# Side-chain replacements in an antibody Fv against an Actinomyces helix-turn-helix regulator

The surface covered by the binder was a patch of helices and adjoining loops on a helix-turn-helix transcriptional regulator from Actinomyces. Binding was never measured, and all structures and outcomes described here were computed.

Target sequence: MMRASSASRPDLVLSALLVDQAEPWVTTTRRLARSGASAREAARALDWSERTLRRRMLKNFGYGYATLVRVERAHRARSLLQRGLSPADVSAMTGYADQSHLTREFARMVGVTPAQFSEAAKRSTLLPSGSSTVA

Starting Fv: VH: EVKLVESGGGLVQPGGSLRLSCATSGFTFSDYHMAWVRQPPGKALEWLAFIERELEDSTTDYSASVKGRFTISRDNSQSILYLQMNTLRAEDSATYYCARGDFINPEDVYWGQGTLVTVSA VL: QVLMTQTPLSLPVSLGDQASISCRSSQSLQLSPDTNGLEWYLQKPGQSPKLLIYKASNRASGVPDRFSGSGSGTDFTLKISRVEAEDLGVYYCFQDLFDYPTFGGGTKLEIK

Here is the predicted structure of the unmutated complex.
């Protein structure tokens, strides 16, 4: 069976939100990534080696911890764009080196550019305070 | 159809070098992590090396038995996986398989047919 | 690293017999209360390994229902209810949950 989804839906932020969070280590790991903890710090918090963390991340998320840190940063950027902030302000608030860095990373993690995402959000009949955000 | 074809095996003397290639087709190579696994004649399979997909910056990892001597690499534009083997020893004699890994679904793991490496004086 | 111990190393059978292969890991392979990260592979003569079972008990696509996997934690079993000629080869258990992926030593299923 050819898997239509393996390369056709590169929204890694949405994928991370759908990972089964019944397992405590998954929730803990996402929190550590959001806080900017290193892979070494996250592995230590879980009482795992960095190699074990890498293996468990690949099996559950389909990517490693360093990528999860990038995904969580993009998640925060996505939320700010939905609230109407400009890509320049979002870049500065979320710790991207510049707007070009935000654009490349956001497109890689979310599947569309910040400008495309903002334009789609403006076309919504909902005001910036309305929500179509993923919980 | 997913295809993985190894090549570059052969006879080599101890201390020598070989470069194995794995030509791939039938999938978007840059979206998948890849691995090398070997099997000495009549013995068990041994995982050797792993290289992550392009999104993961092609990060590599190695078994202790080959770290420092073997180098896994990939050419995403040509869809080819490589294994550079240096400082070869008699115990490196084996059939070498490339494998396409899958992060979530082990049913999407595919193996090549293997290439034989013989390290003999 | 995780040691995977298979028994027996050789299992001679007659066609139609039931076969049972054991795998013991040096560390628990349990992922959740109901799931374990153990895989079984079959390598037929002259072929590359093929996945039979994943998560200890789930059959891969195209694998006949005469194959069944069971067990949890550190002890796992692969059973073949009626051995057929195409089932001959070497069976390997496998894990990739820890620092290094490891295979069991293999169990050769062969005709008496």
């Amino acid at each position: 069976m050819m898997r239509a989804s393996s390369a056709s839906r590169p929204d890694l932020v949405l994928s991370a939100l759908l990972v089964d969070q019944a397992e405590p280590w998954v929730t803990t790991t996402r929190r550590l990534a959001r806080s900017g903890a290193s892979a070494r710090e996250a592995a230590r918090a879980l009482d795992w080696s960095e190699r074990t963390l890498r293996r468990r991340m690949l099996k559950n998320f389909g990517y490693g911890y360093a990528t999860l840190v990038r995904v969580e940063r993009a998640h925060r950027a996505r939320s700010l764009l939905q609230r109407g902030l400009s890509p320049a302000d979002v870049s500065a608030m979320t710790g991207y080196a510049d707007q070009s860095h935000l654009t490349r990373e956001f497109a890689r993690m979310v599947g569309v550019t910040p400008a495309q995402f903002s334009e789609a959000a403006k076309r919504s009949t909902l005001l910036p305070s309305g929500s179509s955000t993923v919980a | 159809e997913v295809k993985l074809v190894e090549s570059g095996g052969g006879l080599v003397q101890p201390g020598g070098s070989l470069r194995l290639s794995c030509a791939t087709s039938g999938f978007t190579f840059s979206d998948y992590h890849m691995a090398w696994v070997r099997q000495p004649p009549g013995k068990a399979l041994e995982w050797l090396a792993f290289i992550e997909r392009e999104l993961e910056d092609s990060t590599t990892d190695y078994s202790a038995s080959v770290k420092g001597r073997f180098t896994i690499s990939r050419d995403n534009s040509q869809s080819i996986l490589y294994l550079q083997m240096n400082t070869l020893r008699a115990e490196d004699s084996a059939t070498y398989y490339c494998a396409r890994g899958d992060f979530i679904n082990p049913e999407d793991v595919y193996w090549g047919q293997g290439t034989l490496v013989t390290v003999s004086a | 690293q995780v040691l995977m111990t298979q028994t027996p190393l050789s299992l001679p059978v007659s066609l139609g017999d039931q076969a049972s292969i054991s795998c013991r890991s040096s560390q628990s392979l349990q992922l959740s209360p109901d799931t374990n990260g153990l895989e079984w592979y079959l390598q037929k003569p002259g072929q590359s390994p093929k996945l039979l079972i994943y998560k200890a008990s789930n059959r891969a696509s195209g694998v006949p229902d005469r194959f069944s996997g069971s067990g949890s934690g550190t002890d796992f079993t692969l059973k073949i209810s009626r051995v057929e000629a195409e089932d001959l080869g070497v069976y390997y258990c496998f894990q990739d949950l820890f620092d290094y992926p490891t295979f069991g030593g293999g169990t050769k299923l062969e005709i008496k």

Numbering runs sequentially along each chain and follows no antibody scheme. Binder residues are marked heavy or light; all others belong to the target. Each candidate was made from, and compared with, the best design so far, termed the working design.

## 1. Light Asp99Ser

For the light Asp99Ser candidate, predicted binding strength declined. The replacement removed a negative charge from CDR-L3, but neither Fv could be placed reliably on the target, so no contact explained the decline. The starting Fv remained the working design.

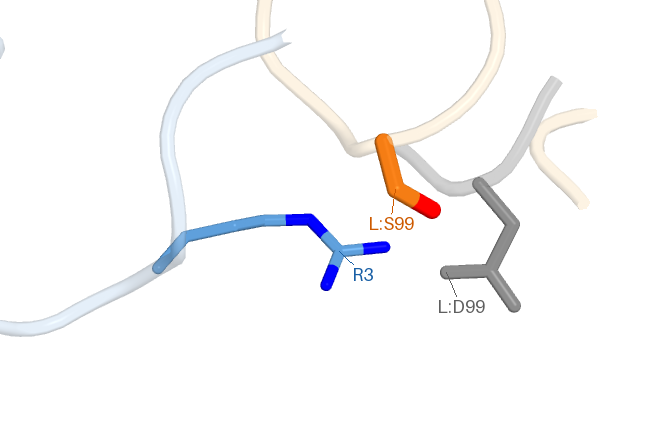
Light Asp99Ser near target Arg3, with the old binder laid onto the new pose (old side chain gray, new orange, target residues blue). In every panel, a dashed line is a polar contact in that particular model; a bond that most other predictions lack is treated as absent in the text.

## 2. Heavy Ser58Asp

Heavy Ser58Asp was predicted to leave the binder about as potent as the working design. With or without this added carboxylate in CDR-H2, the binding geometry was uncertain. Serine was retained.

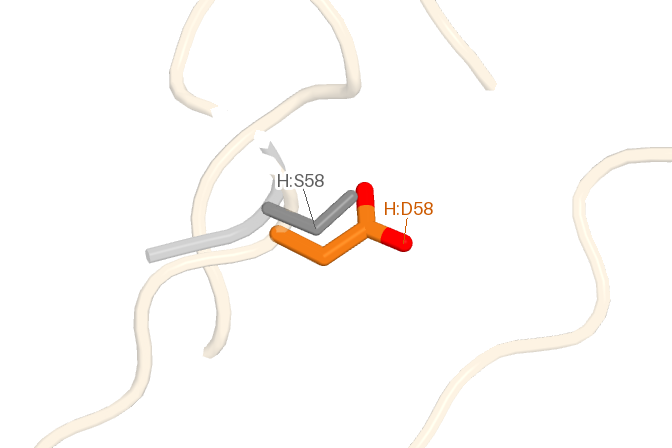
Heavy Ser58Asp, with no target residue near enough to draw.

## 3. Heavy Ile104Met and light Phe98Asn

The candidate combining heavy Ile104Met and light Phe98Asn came out ahead in the predictions. A well-defined complex emerged, in which heavy Met104 of CDR-H3 lay against target Asn60, Phe61 and Gly62, and light Asn98 of CDR-L3 hydrogen-bonded to Arg56.

Flexible methionine may have fitted this helix end better than branched isoleucine, and an amide offered arginine a hydrogen-bond acceptor that phenylalanine lacked. Their contributions could not be separated, and both replacements entered the working design.

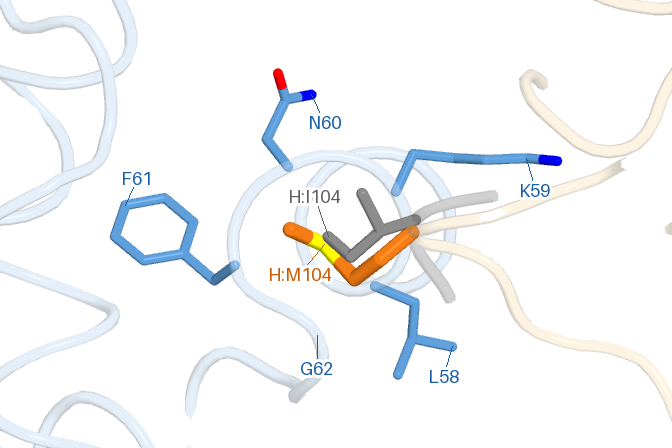
Heavy Ile104Met beside target Leu58, Lys59, Asn60, Phe61 and Gly62.

## 4. Heavy Phe50Tyr and light Asp99Tyr

When heavy Phe50Tyr and light Asp99Tyr were introduced together, computed binding worsened. Previously, heavy Phe50 of CDR-H2 had grazed target Arg55 and Leu58, and light Asp99 had made a backbone hydrogen bond to Thr52. Afterwards, the Fv had no reliable placement.

Both candidates lacking light Asp99 had fared worse, suggesting that its charge suited this basic surface, although the added hydroxyl at heavy position 50 could also have been responsible here. Neither replacement was kept.

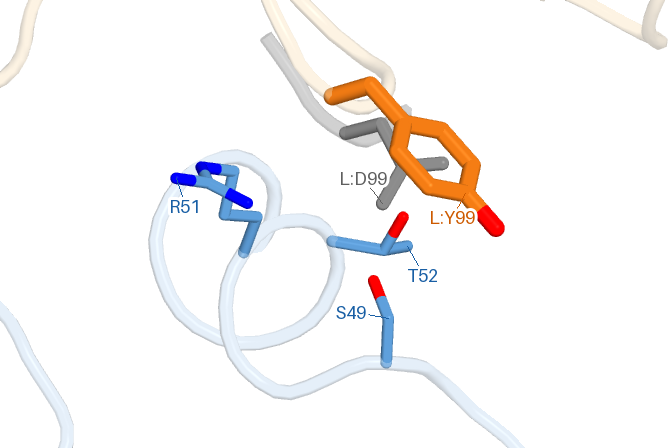
Light Asp99Tyr beside target Ser49, Arg51 and Thr52.

## 5. Heavy Asp102Trp

The predicted consequence of heavy Asp102Trp was preserved binding. The CDR-H3 aspartate had no persistent partner, whereas tryptophan rested on target Lys59. Heavy His33 also gained contact with Leu58, and light Ser32 with Glu23. However, heavy Phe103 left Arg55, Leu58 and Lys59 for Gly62, so gains and losses may have cancelled. The replacement was not adopted.

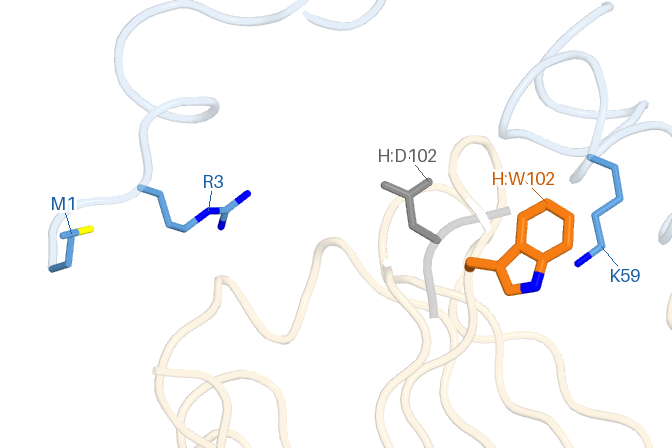
Heavy Asp102Trp with target Met1, Arg3 and Lys59.

## 6. Heavy Glu56Gly

With heavy Glu56Gly, modelled binding held steady. The CDR-H2 glutamate had packed against target Tyr63 and hydrogen-bonded to Thr67 and the Gly64 backbone; glycine did none of this.

The Fv shifted, perhaps compensating: heavy Asp102 formed a salt bridge with Lys59, and heavy Arg53 and heavy Phe103 met Gly62, although the phenylalanine again left Arg55, Leu58 and Lys59. Glutamate was retained.

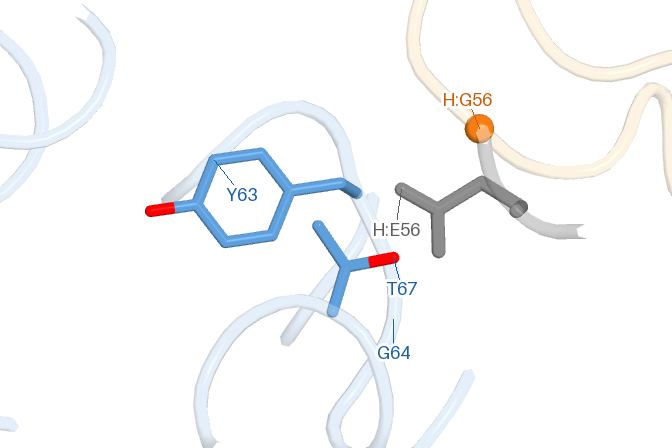
Heavy Glu56Gly with target Tyr63, Gly64 and Thr67.

## 7. Heavy Leu55Ile

For the heavy Leu55Ile candidate, predicted binding strength was essentially unchanged. Leucine in CDR-H2 had contacted target Leu12. Isoleucine kept that contact, reached Arg108 and Met109, and made a backbone hydrogen bond to Arg70. Either aliphatic side chain apparently suited this partly hydrophobic patch, and leucine stayed.

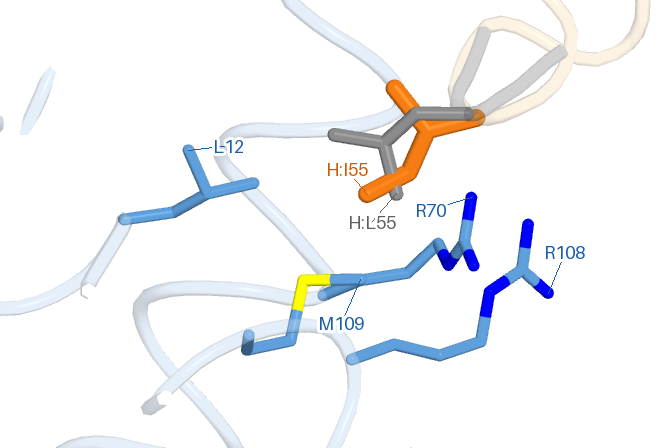
Heavy Leu55Ile among target Leu12, Arg70, Arg108 and Met109.

## 8. Heavy Asn105Tyr

Heavy Asn105Tyr left the binder's expected potency about equal to that of the working design. The CDR-H3 asparagine had made no lasting target contact, while tyrosine leaned on Arg3. That residue lay in a loop near the target's N-terminus, where mobility might limit the value of a contact. The replacement was set aside.

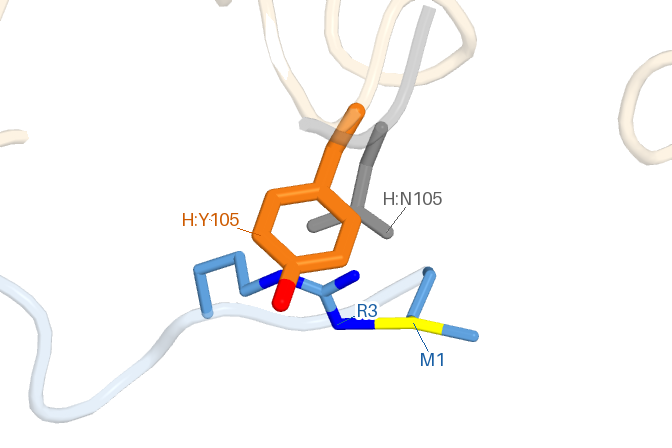
Heavy Asn105Tyr near target Met1 and Arg3.

## 9. Heavy Phe103Tyr

Heavy Phe103Tyr came out far ahead of the working design in the predictions. Phenylalanine in CDR-H3 had lain against target Arg55, Leu58 and Lys59, whereas tyrosine packed only on Leu58. In the framework, heavy Asp61 lost contact with Arg51, and heavy Lys67 was no longer near that arginine's like charge.

Tyrosine's hydroxyl may have suited the polar surroundings of Leu58, and reduced repulsion may have helped, but the contacts did not explain so large a gain. This candidate became the working design.

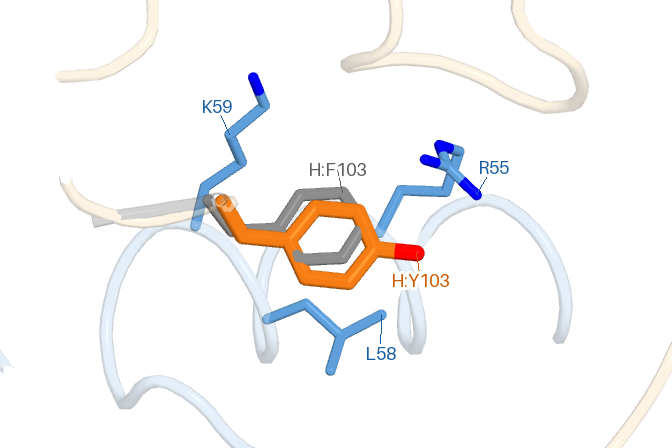
Heavy Phe103Tyr beside target Arg55, Leu58 and Lys59.

## 10. Light Asp96Met

When light Asp96Met was introduced, computed binding worsened sharply. The CDR-L3 aspartate had formed salt bridges with target Arg55 and Lys59, along with a backbone hydrogen bond to Arg55. Methionine merely brushed Arg55.

That arginine gained a salt bridge with heavy Asp61 and a backbone hydrogen bond with light Asp99, while heavy Lys67 again approached Arg51. Removing a counter-charge from between basic side chains probably outweighed the new bonds. Aspartate was retained.

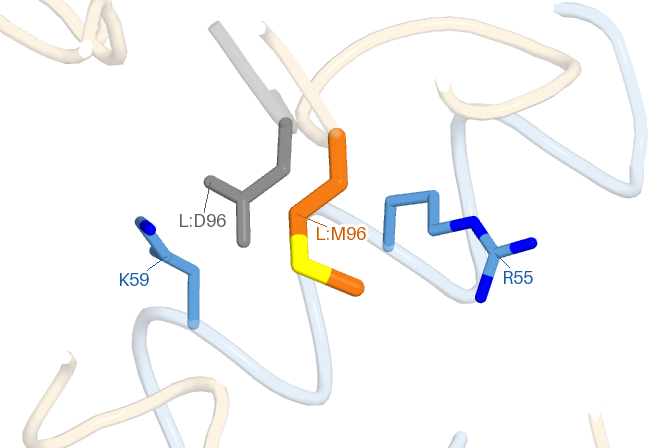
Light Asp96Met with target Arg55 and Lys59.

## 11. Light Leu31Gln

The modelled result of light Leu31Gln was little change in binding. Leucine in CDR-L1 had only skimmed target Glu23, Arg56, Lys59 and Asn60. Glutamine settled against Lys59, as did light Leu97. The position appeared to tolerate both polar and nonpolar side chains, and the working design was unchanged.

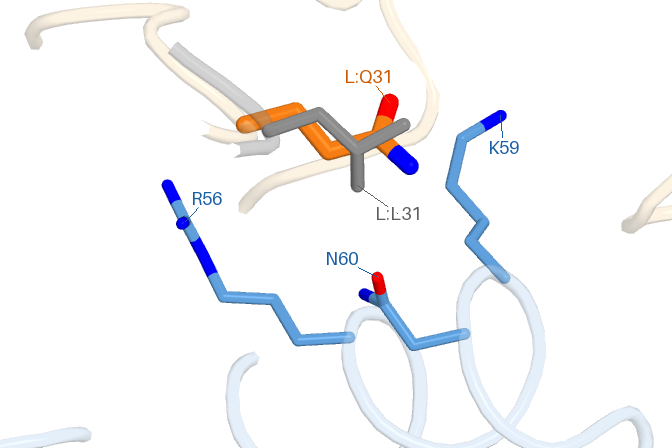
Light Leu31Gln near target Arg56, Lys59 and Asn60.

## 12. Heavy Asn105Ala

With heavy Asn105Ala, predicted binding deteriorated. Neither side chain engaged the target consistently, but heavy Met104 lost its contact with Phe61 and heavy Lys67 drew near Arg51. Packing was gained between heavy Asp61 and Arg51, and between light Leu97 and Lys59.

Since tyrosine had been tolerated here in an earlier working design, alanine may have been too small to support the conformation of CDR-H3. It was not carried forward.

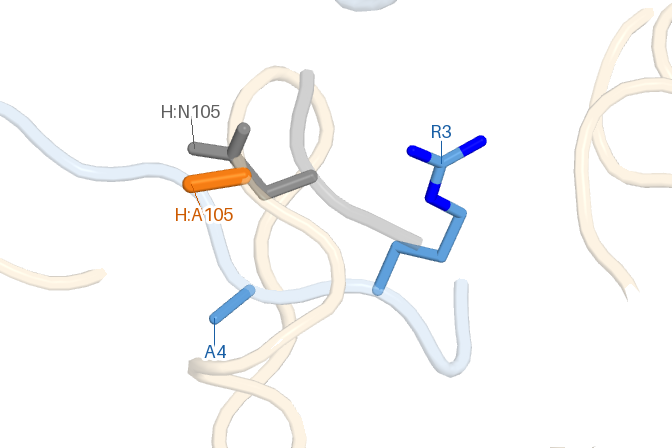
Heavy Asn105Ala near target Arg3 and Ala4.

## 13. Heavy Glu52Ser

For the heavy Glu52Ser candidate, predicted binding strength grew. The CDR-H2 glutamate had made only glancing contact with target Arg54, Arg55 and Leu58, and serine had no regular partner. Heavy His33 and heavy Phe50, however, now packed against Leu58, and the histidine hydrogen-bonded to the Gly62 backbone. Heavy Glu56 lost contact with Leu58, and light Asp96 gave up its bonds to Arg55.

The smaller side chain plausibly let its neighbours close around Leu58, which may have mattered more than an acid that formed no salt bridge. The replacement joined the working design.

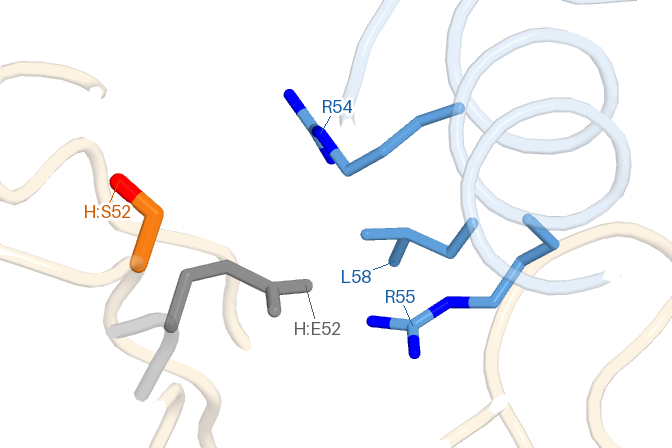
Heavy Glu52Ser with target Arg54, Arg55 and Leu58.

## 14. Heavy Glu54Tyr

Heavy Glu54Tyr was predicted to render the binder far less potent. The CDR-H2 glutamate had lightly touched target Arg108, whereas tyrosine lay on Pro10 and the Fv shifted. Heavy His33 lost its hydrogen bond to Gly62, and heavy Leu55 lost its backbone bond to Arg70 and its packing on Arg108.

New contacts linked heavy Glu56 to Arg108, heavy Asp57 to Thr67 and light Asp96 to Arg55, but the bulky ring seemed to have displaced the Fv from a better fit. Glutamate was kept.

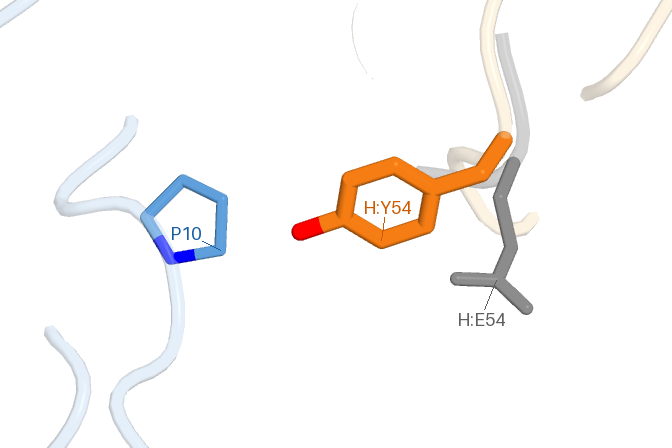
Heavy Glu54Tyr near target Pro10, with the old binder laid onto the new pose.

## 15. Heavy Asp108Gly

Heavy Asp108Gly came out roughly level with the working design in the predictions. Neither residue at this CDR-H3 position held a contact with the target. Heavy Asp57 lost its salt bridge with Arg70, at no evident cost. The replacement was not adopted.

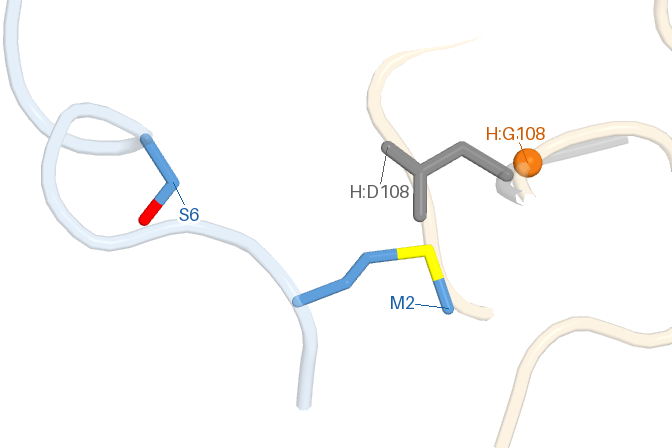
Heavy Asp108Gly near target Met2 and Ser6.

## The final design and the target's preferences

Candidate 13 was the best overall, with a confidently modelled interface and far better predicted binding than the starting Fv. It carried heavy Glu52Ser, heavy Phe103Tyr, heavy Ile104Met and light Phe98Asn.

Final Fv: VH: EVKLVESGGGLVQPGGSLRLSCATSGFTFSDYHMAWVRQPPGKALEWLAFISRELEDSTTDYSASVKGRFTISRDNSQSILYLQMNTLRAEDSATYYCARGDYMNPEDVYWGQGTLVTVSA VL: QVLMTQTPLSLPVSLGDQASISCRSSQSLQLSPDTNGLEWYLQKPGQSPKLLIYKASNRASGVPDRFSGSGSGTDFTLKISRVEAEDLGVYYCFQDLNDYPTFGGGTKLEIK

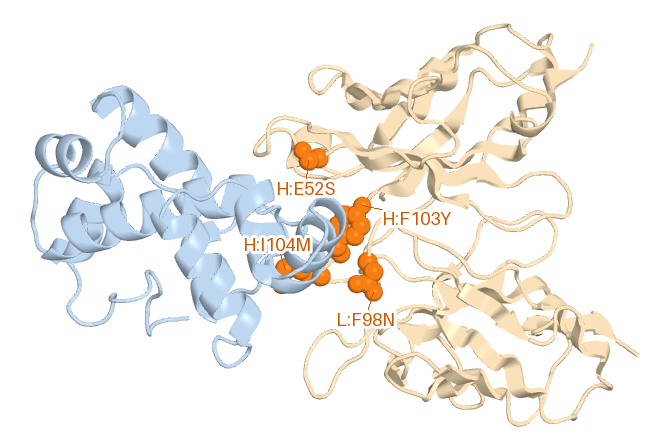
The whole final complex, with the target pale blue, the binder pale orange and side chains differing from the start as orange spheres.

The predictions favored close packing around target residues Leu58 to Gly62. This came from tyrosine at heavy 103, methionine at heavy 104 and the rings of heavy His33 and heavy Phe50, apparently helped by a small residue at heavy 52. An aliphatic side chain at heavy 55 covered Leu12, Arg108 and Met109.

Against the surrounding basic residues, the predictions favored well-placed acidic and polar groups. Light Asp96 and light Glu39 paired with Lys59, light Asp99 with Arg51, and heavy Asp61 with Arg51 and Arg54, while light Asn98 hydrogen-bonded to Arg56. Of these, light Asp96 had the strongest support from a single replacement.

The predictions disfavored removing the acid at light 96 or 99, placing a bulky aromatic at heavy 54, and trimming heavy 105 to alanine. Large aromatics at heavy 102 or 105 added contacts without improving predicted binding.